# Mutating a minibinder against a Solobacterium PTS EIIA domain

The target was a PTS EIIA type-4 domain-containing protein from Solobacterium: MIPILIATHGGLAKAYFETAELLAGSITDVYTIGLYHEDSVDEFANSIEKIITDNEHLLIFVDILGGSPCISVAKNIKKGLDCECIVGINLPLFLEALTSRGSLQSARQLKEIILEFKDESILDLKKL

The starting design was a 79-residue minibinder: QRFRPEAYEEAFERLEVDDPLLRTMVMDAFRFGEDPDDVIEFLEDNAEVLGIDEEFIDRFEEVAELTEELQEEMEEEEQ

Predicted structure:
């Protein structure tokens, strides 16, 4: 099972996990971490590093390009740790990752599927 | 927390910062305590993919430096 980490500001990561469980039932091999104002950015980055090193084929979602979660993951990739990361998350993308990961062998394959799906996940309702 | 949104808002006004990515990265760095040097390194490492140039990075540095100065001044006035 390809593990998934959601790393965000505040309670957003946990909310995605809880909402996915509401919609799809019990979920395993998913990690969530949130950065709050009182947290140490360095400790947050260290927690992400531990999850990357403990999990082969980790796919990571972060919330905002250039935000602290994004930078924390980028630092780990730069020092040679093996993971895949998508910048940006919405509920359809996360649900697609959960549905597709069981038939795949690598986080890279899963990432590619999610990125191909992204243009169908956010639509202008008035053009339907 | 004693963050001062007035500091980066004033810096944005003085330096006429309208770029959404630049504004977001400065706000994130100062609201959550991310080191601006780490943001700069991220921008330098990914400049080609992001379609940004040295001017964008210099601008981030300029805005971040002014924001830090303004935040320090506002904290000193309150003590």
């Amino acid at each position: 099972m390809i593990p998934i980490l959601i790393a965000t500001h505040g309670g957003l990561a946990k909310a995605y996990f809880e909402t996915a469980e509401l919609l799809a039932g019990s979920i395993t091999d998913v990690y969530t971490i949130g950065l709050y104002h009182e947290d140490s950015v360095d400790e947050f980055a260290n927690s992400i590093e531990k999850i990357i090193t403990d999990n082969e084929h980790l796919l990571i979602f972060v919330d905002i390009l250039g935000g602290s979660p994004c930078i924390s993951v980028a630092k780990n990739i730069k020092k040679g740790l093996d993971c895949e990361c998508i910048v940006g998350i919405n509920l359809p993308l996360f649900l697609e990752a959960l549905t597709s990961r069981g038939s795949l062998q690598s986080a890279r394959q899963l990432k590619e599927i999610i990125l191909e799906f992204k243009d169908e996940s956010i639509l202008d309702l008035k053009k339907l | 927390q004693r963050f001062r949104p007035e500091a980066y808002e004033e810096a944005f006004e003085r330096l006429e910062v309208d770029d959404p990515l630049l504004r977001t990265m400065v706000m994130d760095a100062f609201r959550f305590g991310e080191d601006p040097d780490d943001v700069i390194e991220f921008l330098e490492d990914n400049a080609e993919v992001l379609g940004i140039d040295e001017e964008f990075i210099d601008r981030f540095e300029e805005v971040a430096e002014l924001t830090e100065e303004l935040q320090e001044e506002m904290e000193e006035e309150e003590q």

The site on the target combined strand residues H9 and L35, loop residues Y36, H37 and I64 to G67, and helical residues including V41, S68, C70, I71, A74, K75 and K78. The binder faced it with its second and third helices and the loop between them. Every structure and outcome here was computed, and none was tested at the bench. Each round applied its mutations to the best design so far, the current lead.

## Round 1: F32L and L50R

For F32L with L50R, the predicted outcome was a large loss of affinity. In helix 2, F32 had rested against the target's H9, L35, Y36 and H37, while L50 in helix 3 touched target L65. Losing an aromatic ring and putting charge beside a leucine could each have hurt, but the mutant gave no reliable binding geometry to inspect.

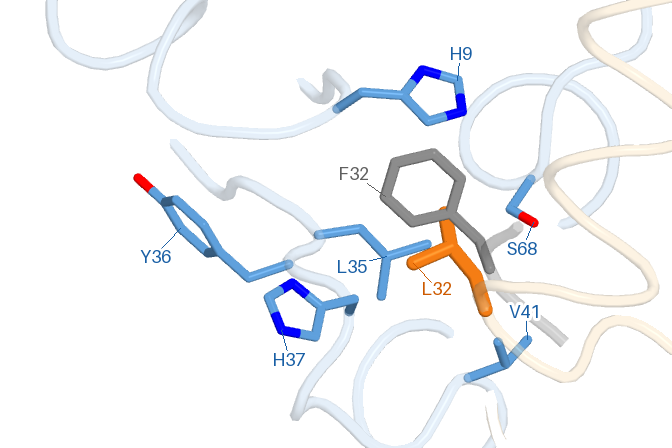
F32L beside target H9, L35, Y36 and H37, with the old side chain gray, the new one orange and target residues blue. The close-ups each come from a single predicted structure, whose polar contacts are dashed; the text goes by what most predictions agree on, which may be fewer bonds.

## Round 2: Q1Y and D38F

The modelled effect of Q1Y with D38F on binding was a reduction. At the binder's N-terminus, tyrosine only grazed target H37, where glutamine had made no lasting contact. In helix 3, F38 still lay against target K75 but could not keep the aspartate's salt bridge, a plausible cost.

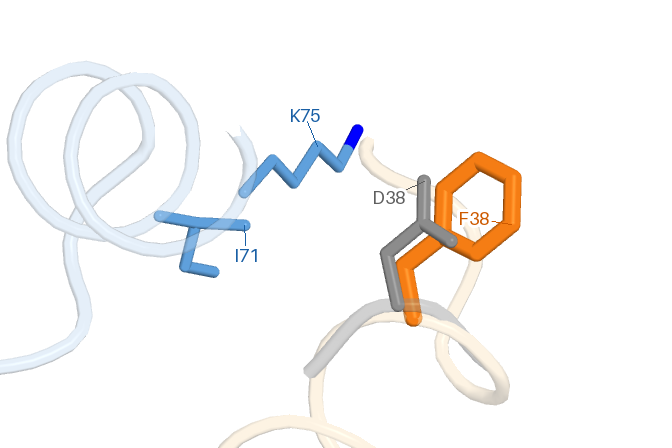
D38F with target I71 and K75.

## Round 3: D28H and D38Q

D28H with D38Q greatly weakened the predicted association, and the complex could not be modelled with confidence. From helix 2, D28 had hydrogen-bonded to target H9 and to both the side chain and backbone of S68. The pair removed that carboxylate and the one facing target K75, so their separate costs were unknown.

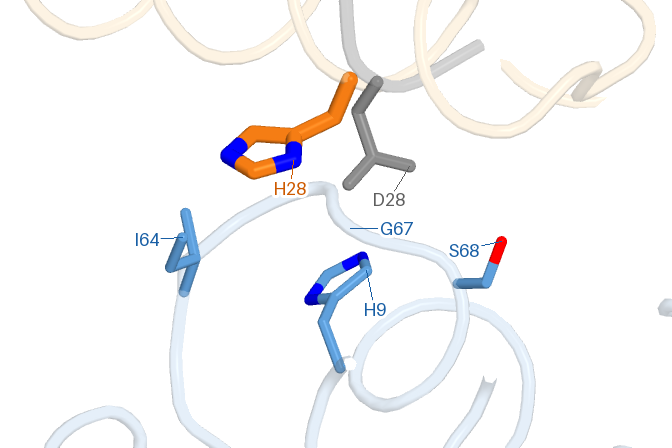
D28H with target H9, I64, G67 and S68.

## Round 4: D45N

D45N brought essentially no change in predicted affinity. This helix 3 aspartate had formed a salt bridge with target K78, which the neutral asparagine hardly reached. The bridge seemed dispensable, perhaps because binder E41 also paired with that lysine. The starting design remained the current lead.

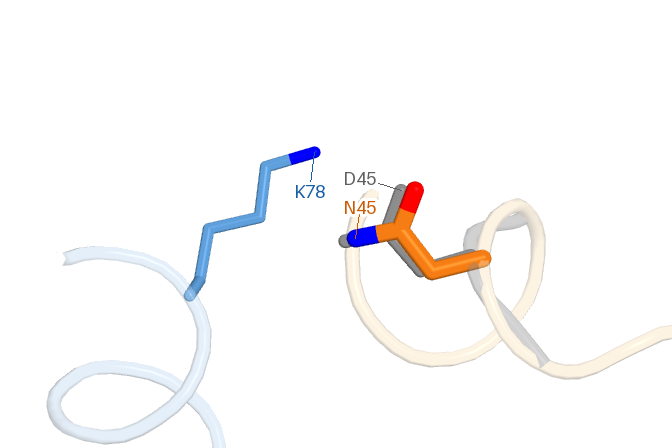
D45N with target K78.

## Round 5: D28N and F32M

The effect of D28N with F32M was a steep reduction in computed binding. The binder settled differently: N28 gave up the hydrogen bonds to target H9 and S68 for one to the L65 backbone, and M32 touched H9 and I64 but left L35, Y36 and H37. Similar size and hydrophobicity were apparently not enough to hold the original arrangement.

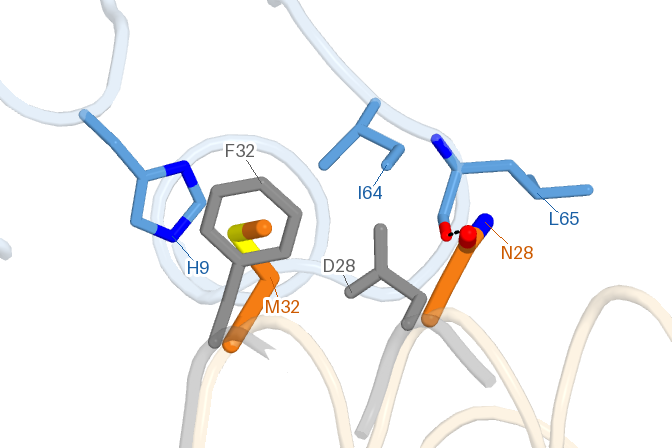
F32M and D28N with target H9, I64 and L65, the old binder laid onto the new pose.

## Round 6: D28Y

D28Y alone sharply weakened the modelled association and left no dependable placement for the binder. This isolated position 28. A compact carboxylate could accept several hydrogen bonds around target H9 and S68, a job for which a bulky, neutral tyrosine was probably ill suited.

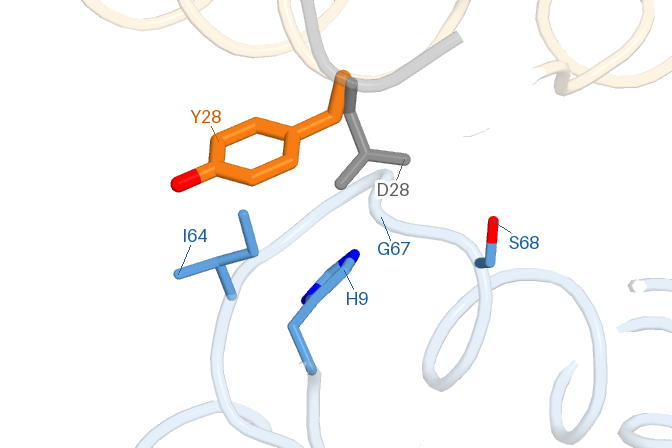
D28Y with target H9, I64, G67 and S68.

## Round 7: E16G

For E16G, the prediction was a gain of affinity, and this design became the current lead. Neither residue at this binder loop position held a contact with the target. Elsewhere, binder R31 came to rest on target H37, while D28 lost its packing against H9 but kept the hydrogen bond. Glycine may have let the loop relax, though the contacts offered no direct explanation.

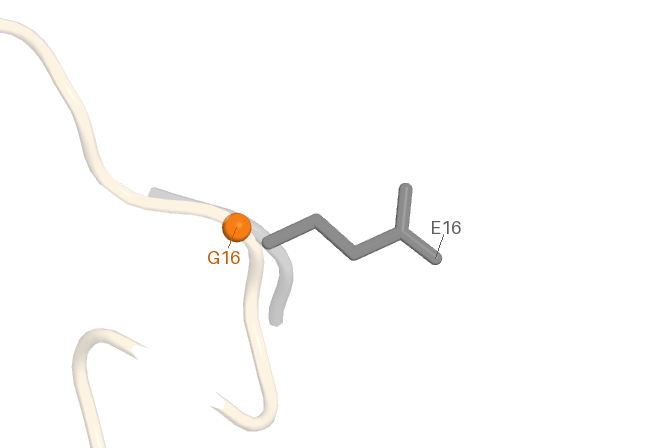
E16G, with no target residue near enough to be drawn.

## Round 8: F42Q

Judged against the new lead, F42Q reduced predicted binding. From helix 3, F42 had covered the target's C70, I71 and A74, a largely nonpolar patch well suited to a phenyl ring. The polar glutamine lay against target K75 instead, and the binder moved, losing the D38 salt bridge and both contacts of E34. New contacts farther along helix 3 evidently did not compensate.

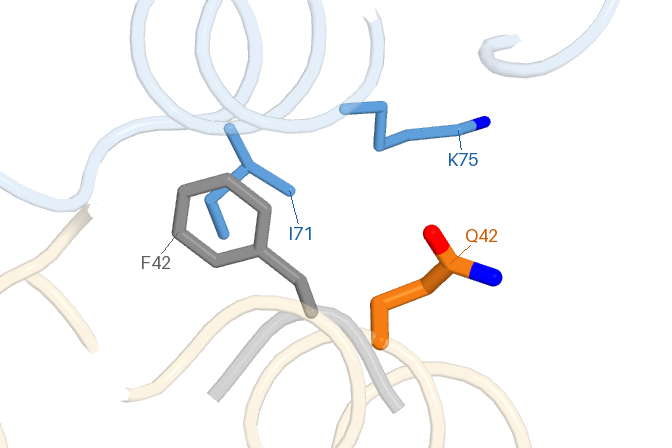
F42Q with target I71 and K75, the old binder laid onto the new pose.

## Round 9: D38R and L50V

D38R with L50V weakened the computed association considerably. R38 found a salt bridge with target D42, but it placed a positive charge near K75, the lysine that aspartate had attracted. The shorter V50 no longer held on to target L65, and binder D28 loosened its grip on S68. Repulsion and lost packing could both have contributed.

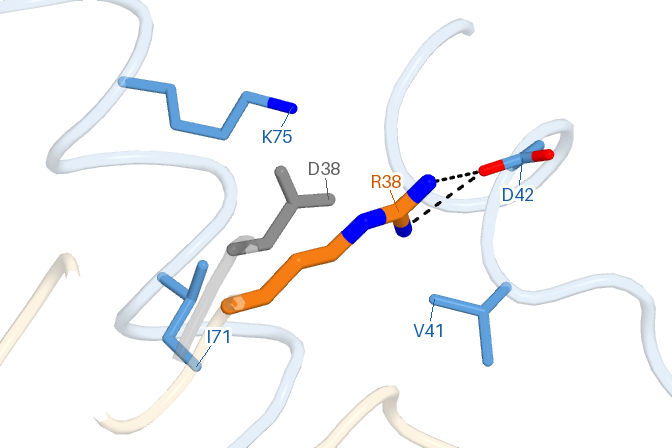
D38R with target V41, D42, I71 and K75.

## Round 10: F32N and F42I

F32N with F42I gave a predicted loss of affinity, and the binder changed position. N32 touched target V41 and hydrogen-bonded to S68, abandoning the surface from H9 to H37. I42 left the I71 patch for K75, as glutamine had, which suggested that a smaller hydrophobic side chain could not stand in for the ring.

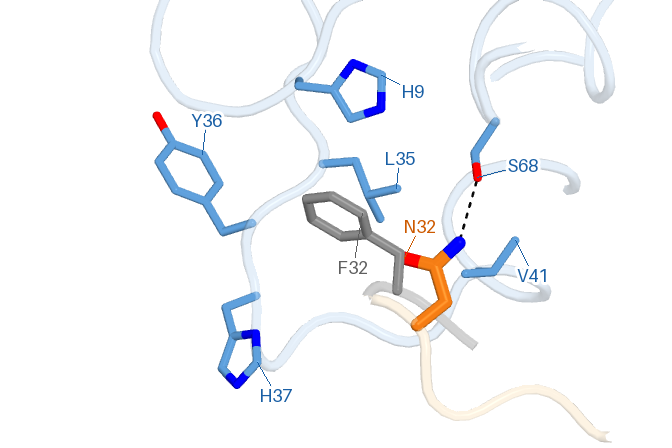
F32N with target H9, L35, Y36, H37, V41 and S68.

## Round 11: L21D

The modelled effect of L21D on binding was a large reduction. In helix 2, L21 had packed against target L65, and aspartate made no stable contact in its place. Binder T24 also came away from target I64, and D28 lost its packing on S68. This hydrophobic loop seemed to need a nonpolar partner, and a new salt bridge from binder E34 to target K75 did not rescue the design.

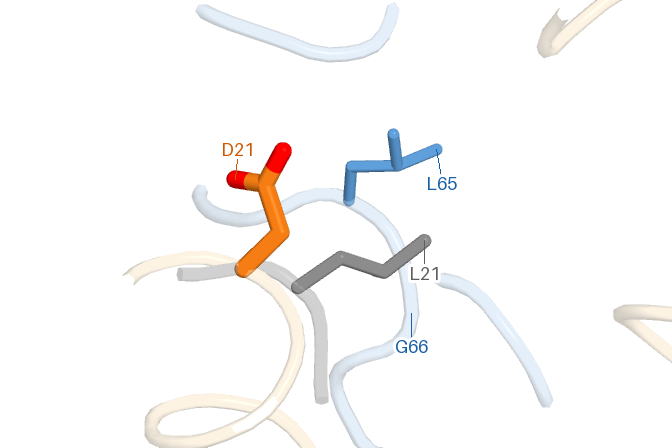
L21D with target L65 and G66.

## Round 12: L21E and R31Q

L21E with R31Q greatly weakened the predicted association. Although longer than aspartate, glutamate also failed to engage target L65, consistent with a poor setting for an acid. Farther along helix 2, Q31 only brushed target H37, where arginine had packed, but its share of the loss could not be separated.

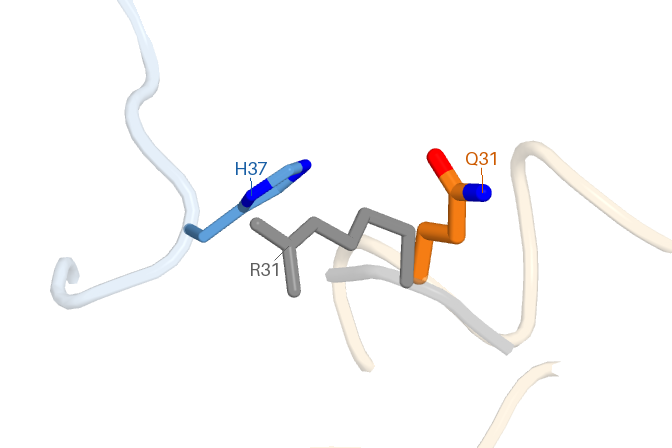
R31Q with target H37.

## Round 13: Q1R and E34M

For Q1R with E34M, the predicted outcome was a gain of affinity, and both were carried into the new lead. Position 1 had no lasting target contact before or after. In the loop between helices 2 and 3, E34 had hydrogen-bonded to target S68 and touched I71; methionine gave up the bond and packed against V41, S68 and I71. A flexible, nonpolar chain between two hydrophobic residues offered a likely explanation, though E34M was not tested alone.

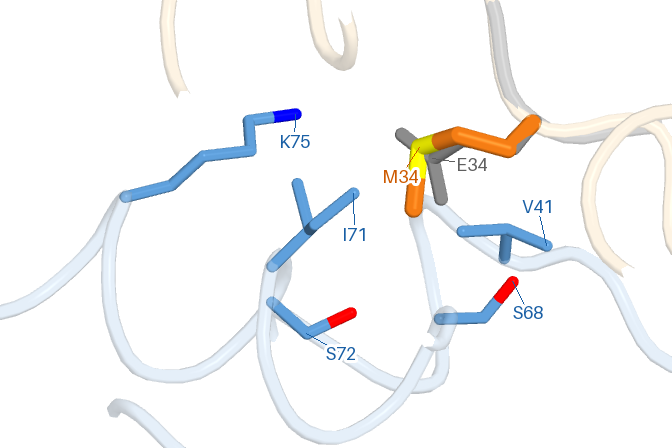
E34M with target V41, S68, I71, S72 and K75.

## Round 14: D28W and F32Q

The effect of D28W with F32Q was a severe reduction in computed binding, with no trustworthy arrangement of the complex. Tryptophan brought bulk in place of the hydrogen bonds to target H9 and S68, while glutamine removed the ring beside Y36 and H37. The result echoed the earlier ring substitutions at position 28.

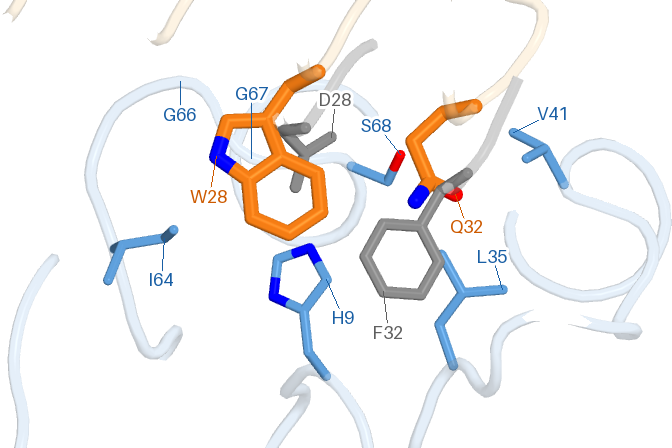
F32Q and D28W with target H9, L35, G67, S68 and their neighbors.

## Round 15: E9Q and V39A

E9Q with V39A strengthened the predicted association, and both joined the current lead. Position 9, in helix 1, stayed out of steady contact with the target. In helix 3, alanine scarcely reached target I71, against which valine had packed. The contacts did not explain the gain; more room near I71, alanine's preference for helices or the removal of a negative charge were all possibilities.

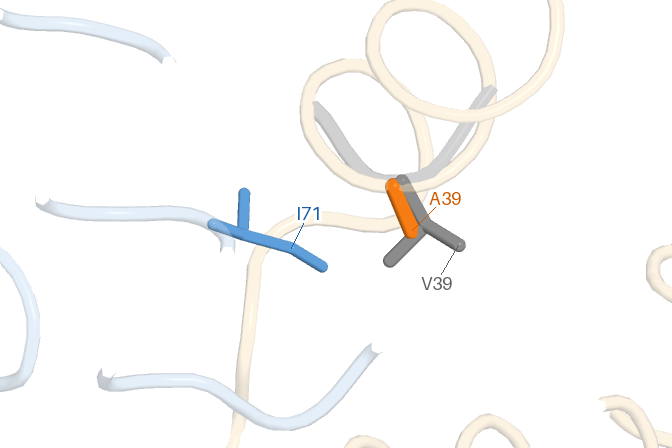
V39A with target I71.

## Round 16: M34I and F42L

M34I with F42L produced a large loss of predicted affinity. The shorter, branched I34 only skimmed target V41 and S68. L42 kept I71 and touched K75, but lost the ring's contacts with target L65, C70 and A74, and the binder's D38 salt bridge broke. Both replacements were hydrophobic, so reach and shape probably mattered too.

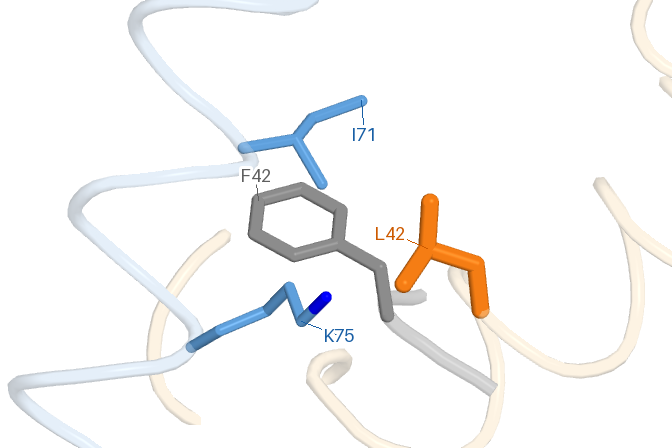
F42L with target I71 and K75, the old binder laid onto the new pose.

## Round 17: F42A and D45E

The modelled effect of F42A with D45E on binding was a steep reduction. A42 made only a glancing contact with target I71, and E45, despite its charge, lost the bridge to K78. The binder shifted, taking M34 off target S68 and I71. Since D45N had been tolerated, the missing ring was the likelier cause.

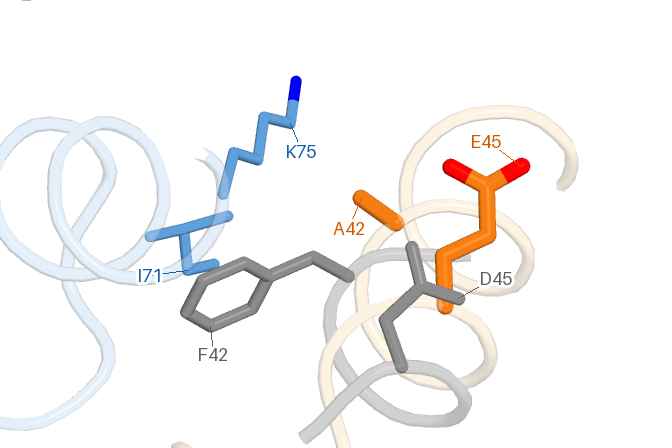
F42A and D45E with target I71 and K75, the old binder laid onto the new pose.

## Round 18: R31Q and M34E

R31Q with M34E weakened the computed association substantially. The restored glutamate regained its hydrogen bond to target S68 but lost V41, and Q31 again hardly met H37. This supported methionine at position 34, although both mutations could have played a part.

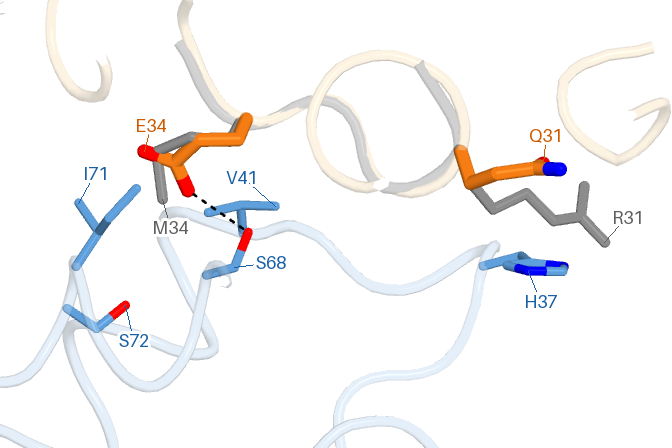
M34E and R31Q with target H37, V41, S68, I71 and S72.

## Round 19: R31H and A39V

For R31H with A39V, the prediction was a loss of affinity. Histidine, shorter than arginine, only grazed target H37. Valine recovered its packing on target I71, but binder M34 lost V41 and T24 lost I64. The larger residue may have disturbed its neighbors, though position 39 was never changed alone.

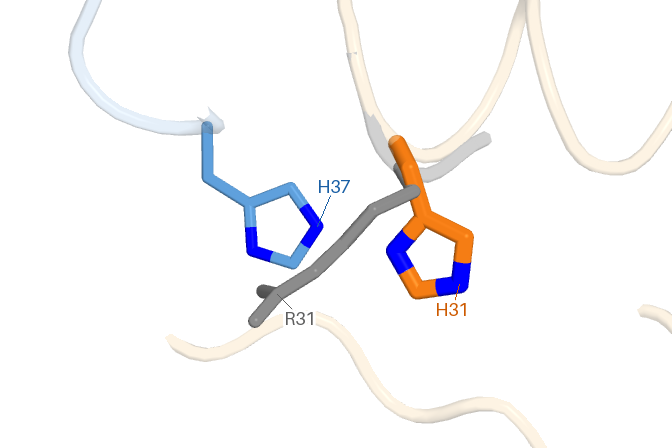
R31H with target H37.

## What this target wants from a binder

The best design came from round 15 and carried Q1R, E9Q, E16G, E34M and V39A. Its interface was modelled with confidence, and its predicted binding was far better than that of the start.

Its sequence was: RRFRPEAYQEAFERLGVDDPLLRTMVMDAFRFGMDPDDAIEFLEDNAEVLGIDEEFIDRFEEVAELTEELQEEMEEEEQ

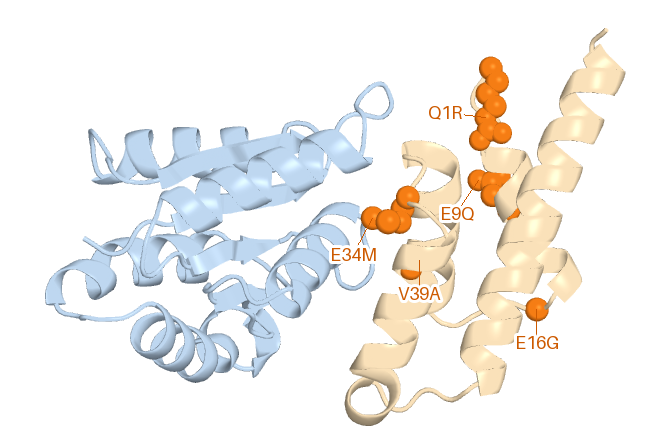
The final complex, with the target pale blue, the binder pale orange and side chains that differ from the start as orange spheres.

The predictions favored an aspartate at binder position 28 to hydrogen-bond with target H9 and S68, a phenylalanine at 42 to cover the patch around I71, and a leucine at 21 against L65. Single mutations supported each of these.

On the evidence of paired mutations, they also favored F32 against the target's H9, L35, Y36 and H37, a long nonpolar M34 reaching V41 and I71, R31 beside H37, L50 on L65, and possibly a small residue at 39. An acid at 38 suited target K75, whereas the salt bridge from 45 to K78 appeared optional. Away from the interface, glycine was preferred to glutamate at 16.

The changes to avoid, by these predictions, were rings at 28, smaller or polar replacements for the two phenylalanines, charged residues facing target L65, and a positive charge next to target K75.